# Changing a minibinder against a winged helix-turn-helix transcriptional regulator

The target is a bacterial winged helix-turn-helix transcriptional regulator.

Target sequence: MSRSAADESVFQAIACPTRRALLDVLMLGESNVSSLVASLDVTQSAVSQQLGVLKSAGLVEERSEGRFRYYRLRVEPLSEVDAWLSRYRAHMERQLDALGHLLDTMPDEPEDTAQRDRKKPSKPRKAGTR

Starting binder sequence: GVKARLKRPNRRAKAALAASIRLSREPRSPNDSLISILAFFKAYEIMQYIKREAREYLERYYNQ

This is the structural model for those sequences.
């Protein structure tokens, strides 16, 4: 990855949701362009363009087998991202856990009928309602 | 989404968030720790979306 250029930044390459989705698919195994297009429901032109960006950042490797081109994930450049994220990992996990807890305790729709003050703090009716 | 009324964030979205957190923590091999970074980015995007939906829901709930 020592070729370096402005568009070779790993952080820039993974900032795009479409490129992260491509990496998600490649995490499961090597794929060709047709399979990636089918998995993401985007145009072949868009997939090819995004693969070029990922390749320039060193995150994917292209190989040819017969007439087909295959792409595979290269994880080595992600170590730079991992090193940067390592000090934030515990904080991020706590934020994700807190959001999950919030979703568990959010009130249901309070339509119509007067609410009962006593019963509302503990638990919404969940088992047995839809 | 779809112009529904006062709807709380989808229970499936909560399950997807929890699953993403688990994937990002589960050790498998040295290479899986780097893949867990991608799971964190996905979880972050899901979190931002759900957080926005929850904020809007609560504002309407208490602003009624």
């Amino acid at each position: 990855m020592s070729r370096s250029a402005a568009d070779e930044s790993v952080f820039q390459a993974i900032a795009c949701p479409t490129r992260r989705a491509l990496l998600d698919v490649l995490m499961l195994g090597e794929s060709n362009v047709s399979s990636l297009v089918a998995s993401l429901d985007v145009t072949q032109s868009a997939v090819s363009q995004q693969l070029g960006v990922l390749k320039s950042a060193g995150l994917v490797e292209e190989r040819s087998e017969g007439r087909f081109r295959y792409y595979r994930l290269r994880v080595e450049p992600l170590s730079e991202v991992d090193a940067w994220l390592s000090r934030y990992r515990a904080h991020m996990e706590r934020q994700l856990d807190a959001l999950g807890h919030l979703l568990d305790t959010m009130p249901d729709e309070p339509e119509d009928t007067a609410q009962r003050d006593r019963k509302k703090p503990s638990k919404p009716r969940k088992a047995g309602t839809r | 989404g779809v112009k529904a009324r006062l709807k709380r964030p989808n229970r499936r979205a909560k399950a997807a968030l929890a699953a993403s957190i688990r994937l990002s923590r589960e050790p498998r091999s040295p290479n899986d720790s780097l893949i867990s970074i991608l799971a964190f980015f996905k979880a972050y995007e899901i979190m931002q979306y759900i957080k926005r939906e929850a904020r809007e829901y609560l504002e309407r709930y208490y602003n009624q």

All structures and binding outcomes here are computed predictions, not measurements.

## Variant 1

Q: The template, meaning the best design so far, begins as the starting binder, whose placement on the target is too uncertain to assign contacts. What happens to binding on introducing R8Q/A54E?

A: Predicted binding decreases. Helix 1 loses a positive charge and helix 2 gains a negative one, but the variant also lacks a reliable placement, so no contact explains the drop.

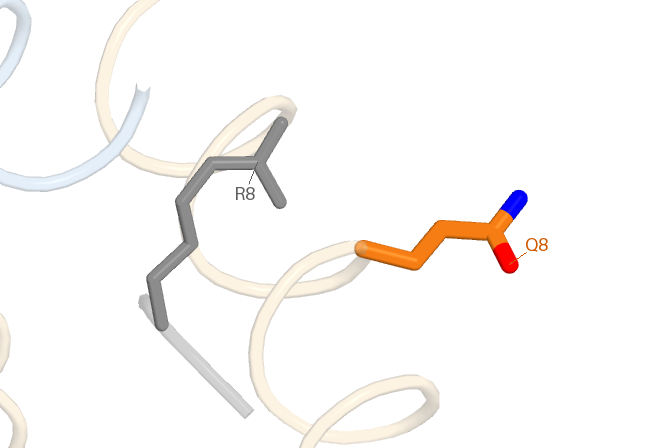
R8Q, with the old binder laid onto the new pose, the old side chain gray and the new orange; target residues, blue in close-ups, are too distant to appear. Throughout, dashed lines are the polar contacts of just the one model drawn; the text counts only contacts that most of the models share.

## Variant 2

Q: L6N/L34F makes a helix 1 leucine polar and a helix 2 leucine aromatic. Neither has a known partner. Would the variant bind any differently from the template?

A: No, essentially no differently in the prediction. Its position on the target remains unresolved, and neither change is kept.

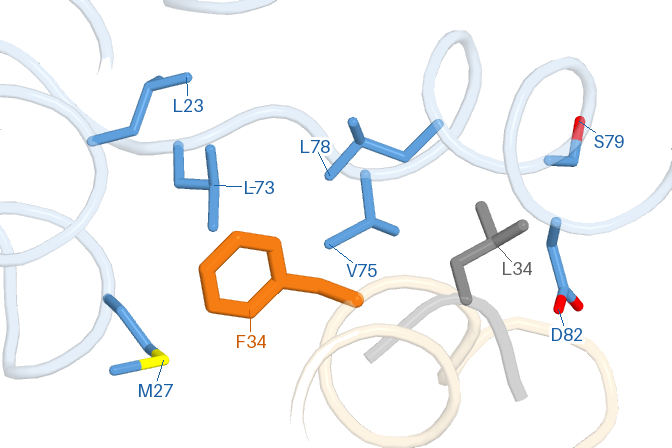
L34F, with target residues including L23, M27, L73 and L78.

## Variant 3

Q: F40D/E45F trades a ring for an acid and an acid for a ring, at helix 2 sites with no assigned contacts. Is this a better binder than the template?

A: No, it is predicted to be poorer. The swap rearranges the helix's hydrophobic surface, but without a dependable complex the cause stays open.

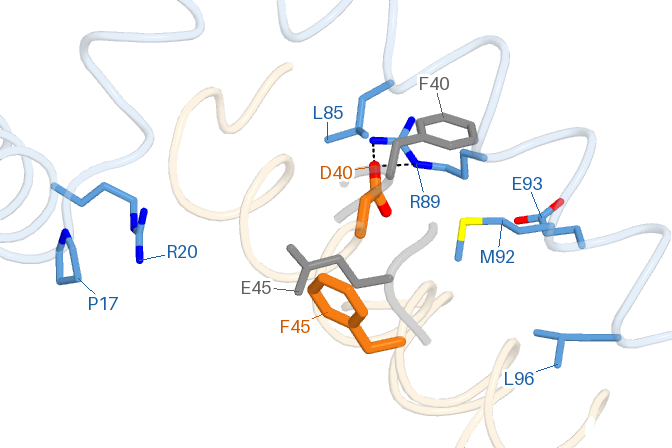
F40D/E45F, with target residues including R20, L85, R89 and M92.

## Variant 4

Q: Suppose M47R/Y61R puts two arginines into helix 2, replacing residues whose partners are unknown. What happens to binding?

A: Binding is expected to decrease. The added positive charge brings no settled docking, and the loss cannot be traced to either change.

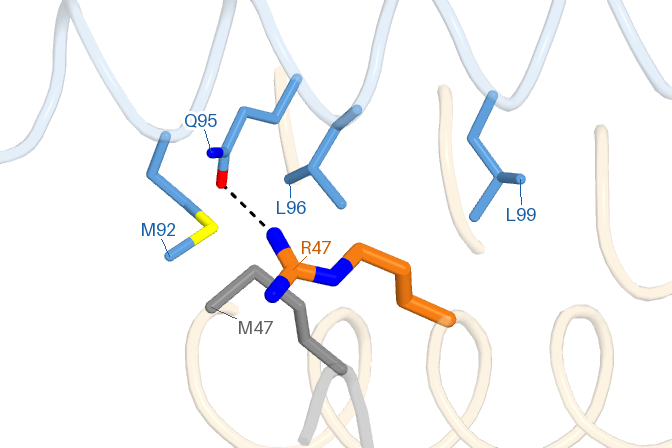
M47R, with target residues M92, Q95, L96 and L99.

## Variant 5

Q: R11S/K14Q replaces two basic residues of helix 1, neither with established contacts, by neutral polar ones. Would binding differ from the template's?

A: No, computed binding is about the same. The binder still has no clear place on the target, and the template stays.

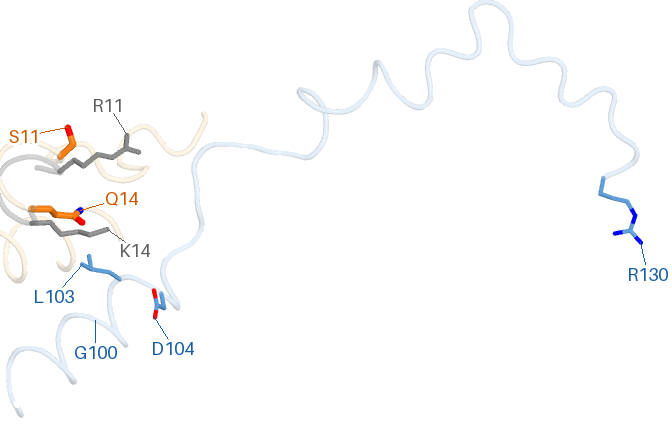
R11S/K14Q, with target residues G100, L103, D104 and R130.

## Variant 6

Q: K42N/M47Q puts amides at two helix 2 positions whose contacts are undetermined. Is this version better than the template?

A: No, it is modelled as a poorer binder. It gives up a charge and a hydrophobic side chain, though the uncertain docking cannot show which matters.

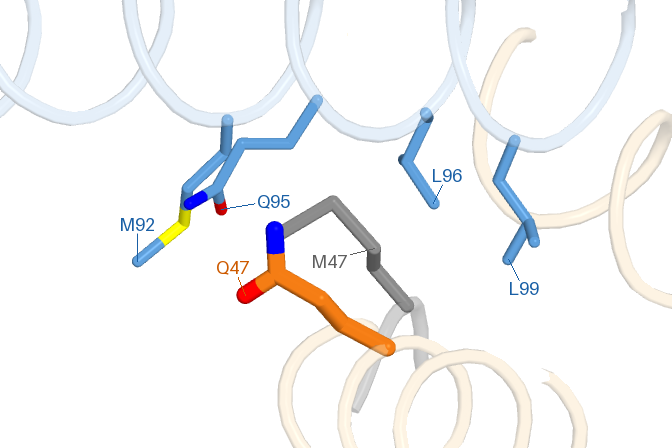
M47Q, with target residues M92, Q95, L96 and L99.

## Variant 7

Q: F41E/Y44F replaces one helix 2 ring with an acid and strips the hydroxyl from another. Neither has a defined partner in the template. What happens to binding?

A: Predicted binding falls. The complex is again too uncertain to supply a structural reason.

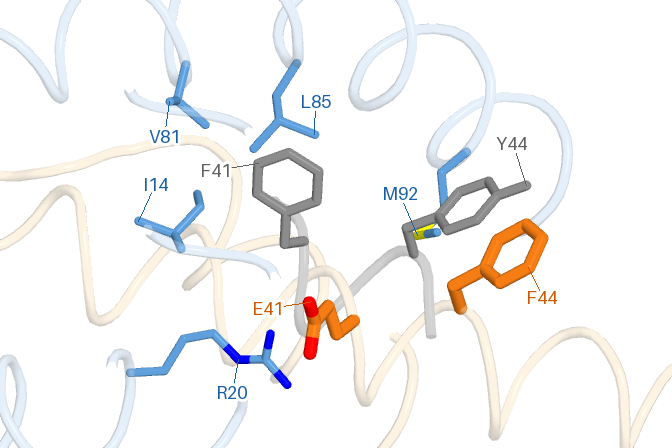
F41E/Y44F, with target residues including I14, R20 and M92.

## Variant 8

Q: L34F/Y57V adds a ring early in helix 2 and removes one late in it, at sites without trustworthy contacts. Would the binder hold the target any differently?

A: Yes, more weakly by prediction, and still without a reliable placement. L34F also appears in the neutral variant 2, which casts suspicion on Y57V, but neither is tested alone.

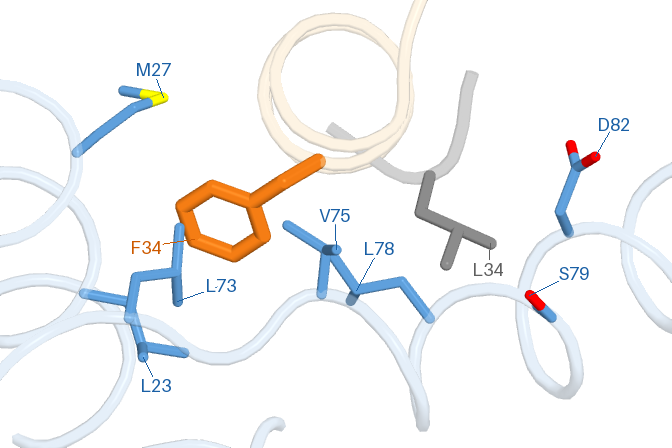
L34F, with target residues including L23, M27, L73 and L78.

## Variant 9

Q: I35L/F40I keeps two helix 2 positions hydrophobic while altering their shapes. Their contacts in the template are unknown. Is the variant the better binder?

A: No, it is computed to be the poorer one. Hydrophobicity alone seems insufficient at one or both sites, although no firm pose shows why.

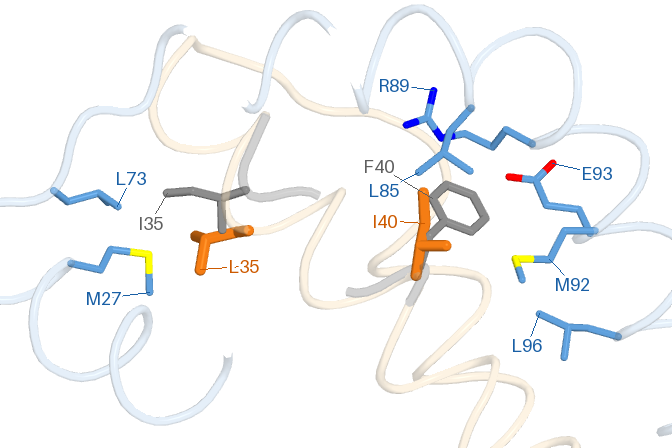
I35L/F40I, with target residues including M27, L85, R89 and M92.

## Variant 10

Q: Take L17N/E45M, which makes helix 1 more polar and helix 2 less so, at positions with no assigned partners. What happens to binding?

A: Modelled binding decreases, and the docking remains too doubtful to explain it. The starting binder is still the template.

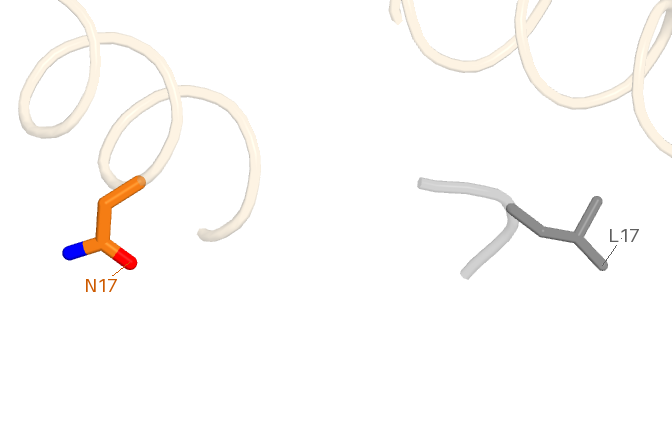
L17N, with the old binder laid onto the new pose and no target residue near enough to draw.

## Variant 11

Q: N10H/I21M places an imidazole ring and a flexible, unbranched side chain on helix 1, where the old residues have no established contacts. Would binding be any different?

A: Yes, it is predicted to be far stronger, and this variant becomes the template. The binder now docks in a well-defined way. Its H10 hydrogen-bonds to the backbone of target L96 and G100 and rests against L99, G100 and L103. Binder M21 lies along target R89 and E93.

Glycine has no side chain, so target G100 plausibly leaves a hollow where a ring can reach the backbone, while methionine can bend along the carbon stems of charged residues. The two changes arrive together and share the credit.

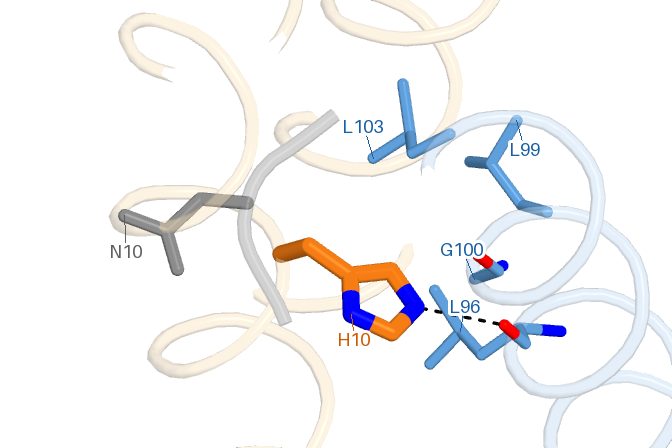
N10H, with the old binder laid onto the new pose, beside target L96, L99, G100 and L103.

## Variant 12

Q: Binder K7, on helix 1, touches target L103 and forms a salt bridge with D104. Binder E45, on helix 2, pairs with target R20. Is K7Y/E45K a better binder than the new template?

A: No, it is predicted to be poorer. Y7 keeps the L103 contact and hydrogen-bonds to D104 and the nearby target backbone, but K45 finds no lasting partner. Losing both salt bridges probably outweighs the new hydrogen bonds, and target R20 may repel the lysine.

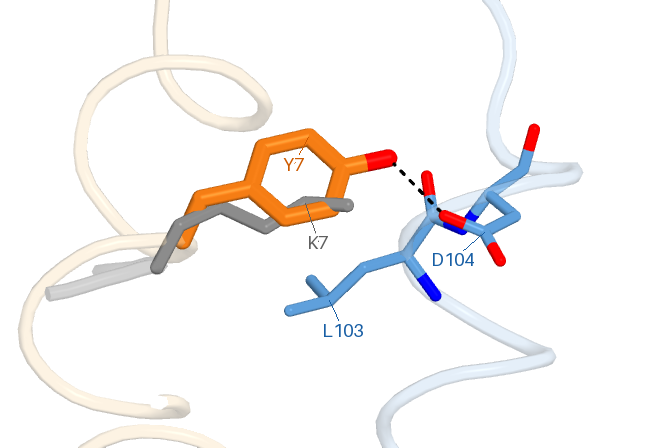
K7Y, with target residues L103 and D104.

## Variant 13

Q: Binder L17, on helix 1, sits against target R89, M92, E93 and L96. Binder F40, on helix 2, meets target L85, Y88, R89 and M92. What happens to binding with L17F/F40L?

A: Predicted binding drops sharply. F17 keeps the same neighbours, but L40 no longer reaches Y88. Binder A13 and K14 also lose their packing against target L96, and binder M21 loses target E93. The bulkier F17 may lift helix 1 while the smaller L40 underfills its site.

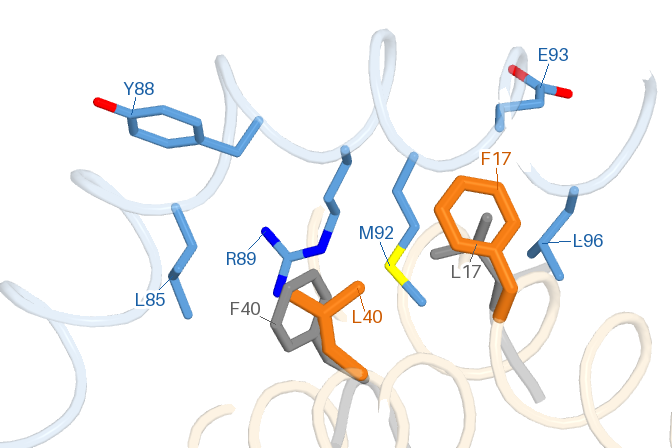
L17F/F40L, with target residues including Y88, R89, M92 and L96.

## Variant 14

Q: On helix 2, binder A43 just grazes target M92, and binder E45 bridges to target R20. Would A43I/E45K bind any differently from the template?

A: Yes, far more weakly in the prediction, and the binder loses its defined placement. The charge reversal presumably breaks the bridge, as in variant 12. The steeper fall here suggests that isoleucine may also crowd a space suited to alanine.

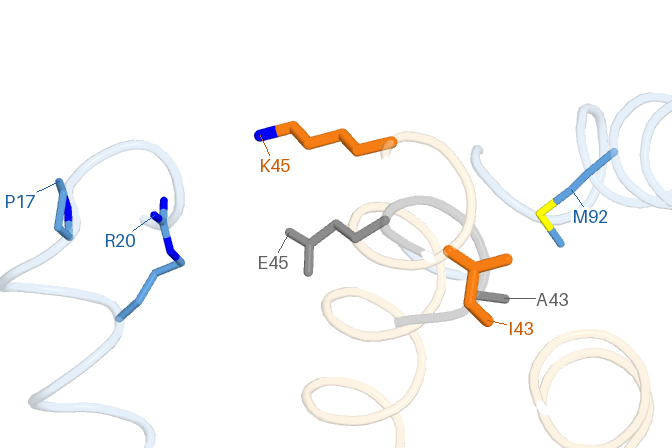
A43I/E45K, with target residues P17, R20 and M92.

## Variant 15

Q: On helix 1, binder K14 leans on target L96 and forms a salt bridge with D97, while binder L17 covers target R89, M92, E93 and L96. Is K14Q/L17R better than the template?

A: No, it is expected to bind far more poorly, and it no longer docks reliably. Glutamine cannot make the salt bridge, and arginine would probably bury a charge against M92 and L96. K14Q appears in the neutral variant 5, but that template has no defined interface to disrupt.

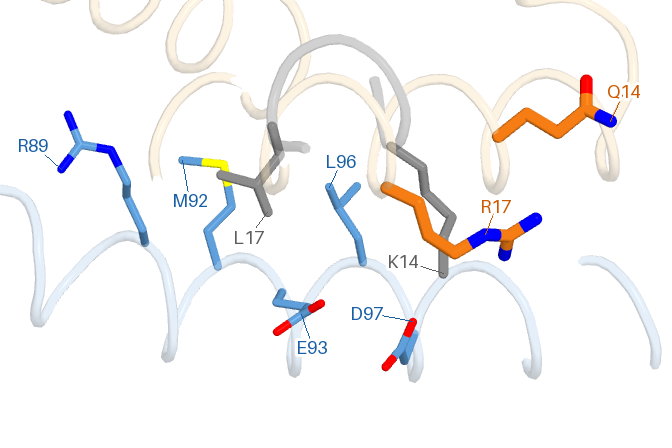
K14Q/L17R, with the variant laid onto the earlier design's pose, beside target R89, M92, E93, L96 and D97.

## Variant 16

Q: On helix 2, binder I35 contacts target M27, and binder I50 contacts target L99 and L103. What happens to binding on introducing I35R/I50V?

A: Predicted binding increases, and both changes join the template. R35 and V50 keep their predecessors' partners. Elsewhere, binder S24 gains a hydrogen bond to target D82, and binder L58 now meets target L102. The smaller valine may let the helices settle closer while arginine's long stem still covers M27, but their contributions cannot be separated.

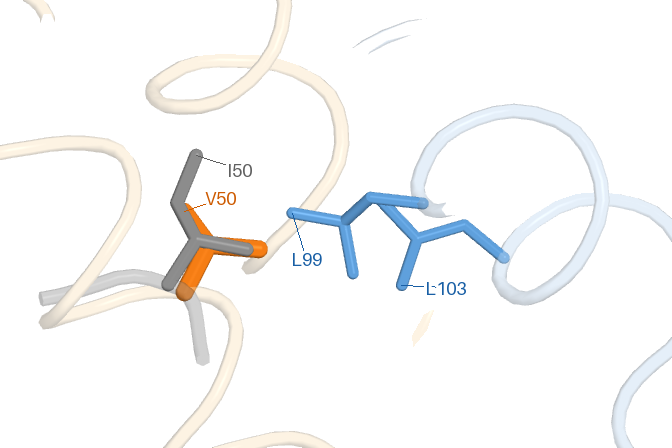
I50V, with target residues L99 and L103.

## Variant 17

Q: Binder A13, on helix 1, rests on target L96, and binder E45 still pairs with target R20. Would A13M/E45I alter binding relative to the template?

A: Yes, modelled binding is far weaker. M13 reaches target M92 as well as L96, but I45 holds no stable contact. Binder K14 also loses its bridge to target D97, and binder L17 comes off L96. Methionine probably displaces its neighbours, compounding the loss of the R20 pairing.

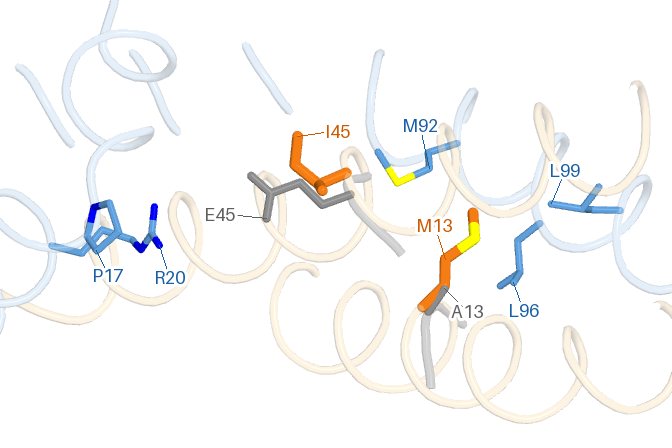
A13M/E45I, with target residues including R20, M92 and L96.

## Variant 18

Q: On helix 2, binder R35 lies against target M27, and binder A54 only brushes target L102 and L103. Is R35P/A54L a better binder than the template?

A: No, it is predicted to be much poorer. P35 still touches M27, and L54 meets target L103 and M106. However, binder S24 loses its hydrogen bond to target D82, and binder N31 and K7 lose packing against target M27 and D104, respectively. Proline may distort the helix, or leucine may wedge the two proteins apart.

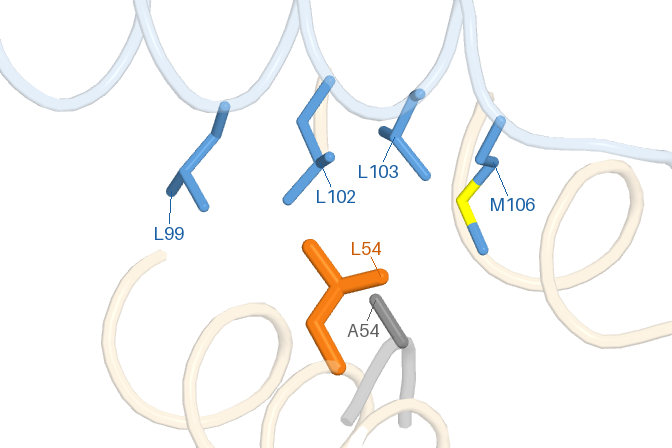
A54L, with target residues L99, L102, L103 and M106.

## Variant 19

Q: Binder R35 contacts target M27, and binder F40 spans target L85, Y88, R89 and M92. What happens to binding with R35A/F40M?

A: Computed binding decreases, so the template stays. A35 scarcely reaches M27, and M40 retains L85, Y88 and R89 but loses M92. Both changes seem to thin the packing, with methionine covering this patch less fully than a broad ring.

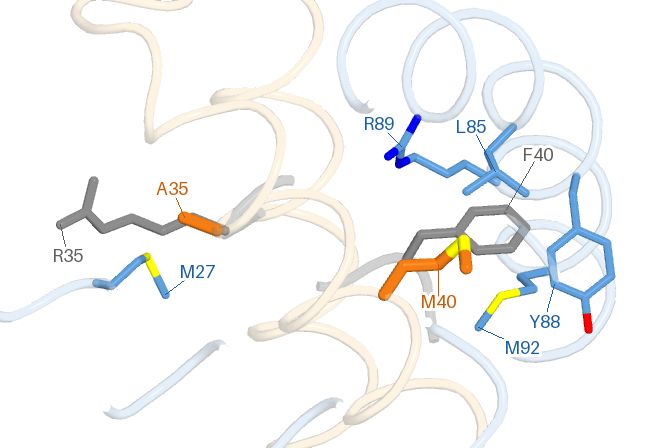
R35A/F40M, with target residues M27, L85, Y88, R89 and M92.

## What the predictions favor

The best design is variant 16, carrying N10H/I21M/I35R/I50V. It has a confidently modelled interface and is predicted to bind far better than the starting binder.

Final sequence: GVKARLKRPHRRAKAALAASMRLSREPRSPNDSLRSILAFFKAYEIMQYVKREAREYLERYYNQ

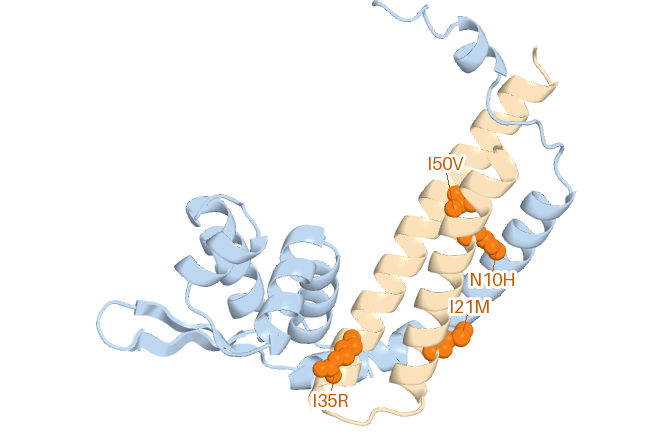
The final complex, with the target pale blue, the binder pale orange and side chains that differ from the start as orange spheres.

The predictions favor two binder helices laid along a largely helical, hydrophobic target surface bordered by charges. Because every variant pairs two changes, preferences at single positions are inferences.

On helix 1, they favor histidine at 10 against the target backbone at L96 and G100, together with methionine at 21 over target R89 and E93. Between them, leucine at 17 covers target M92 and L96.

On helix 2, they favor phenylalanine at 40, which reaches both target Y88 and M92, whereas leucine and methionine each miss one. A long side chain at 35, over target M27, does well together with a compact valine at 50, against target L99 and L103. Binder L34, I37, F41, M47 and L58 extend the hydrophobic face.

Polar partners complete the modelled interface. Binder K7, K14 and E45 form salt bridges with target D104, D97 and R20, respectively, and binder S24 and S36 hydrogen-bond to target D82 and R89.

The predictions argue against breaking those salt bridges, replacing binder L17 or F40, putting proline at 35, or enlarging the alanines at 13, 43 and 54. A larger side chain can gain a contact of its own while the rest of the interface loosens.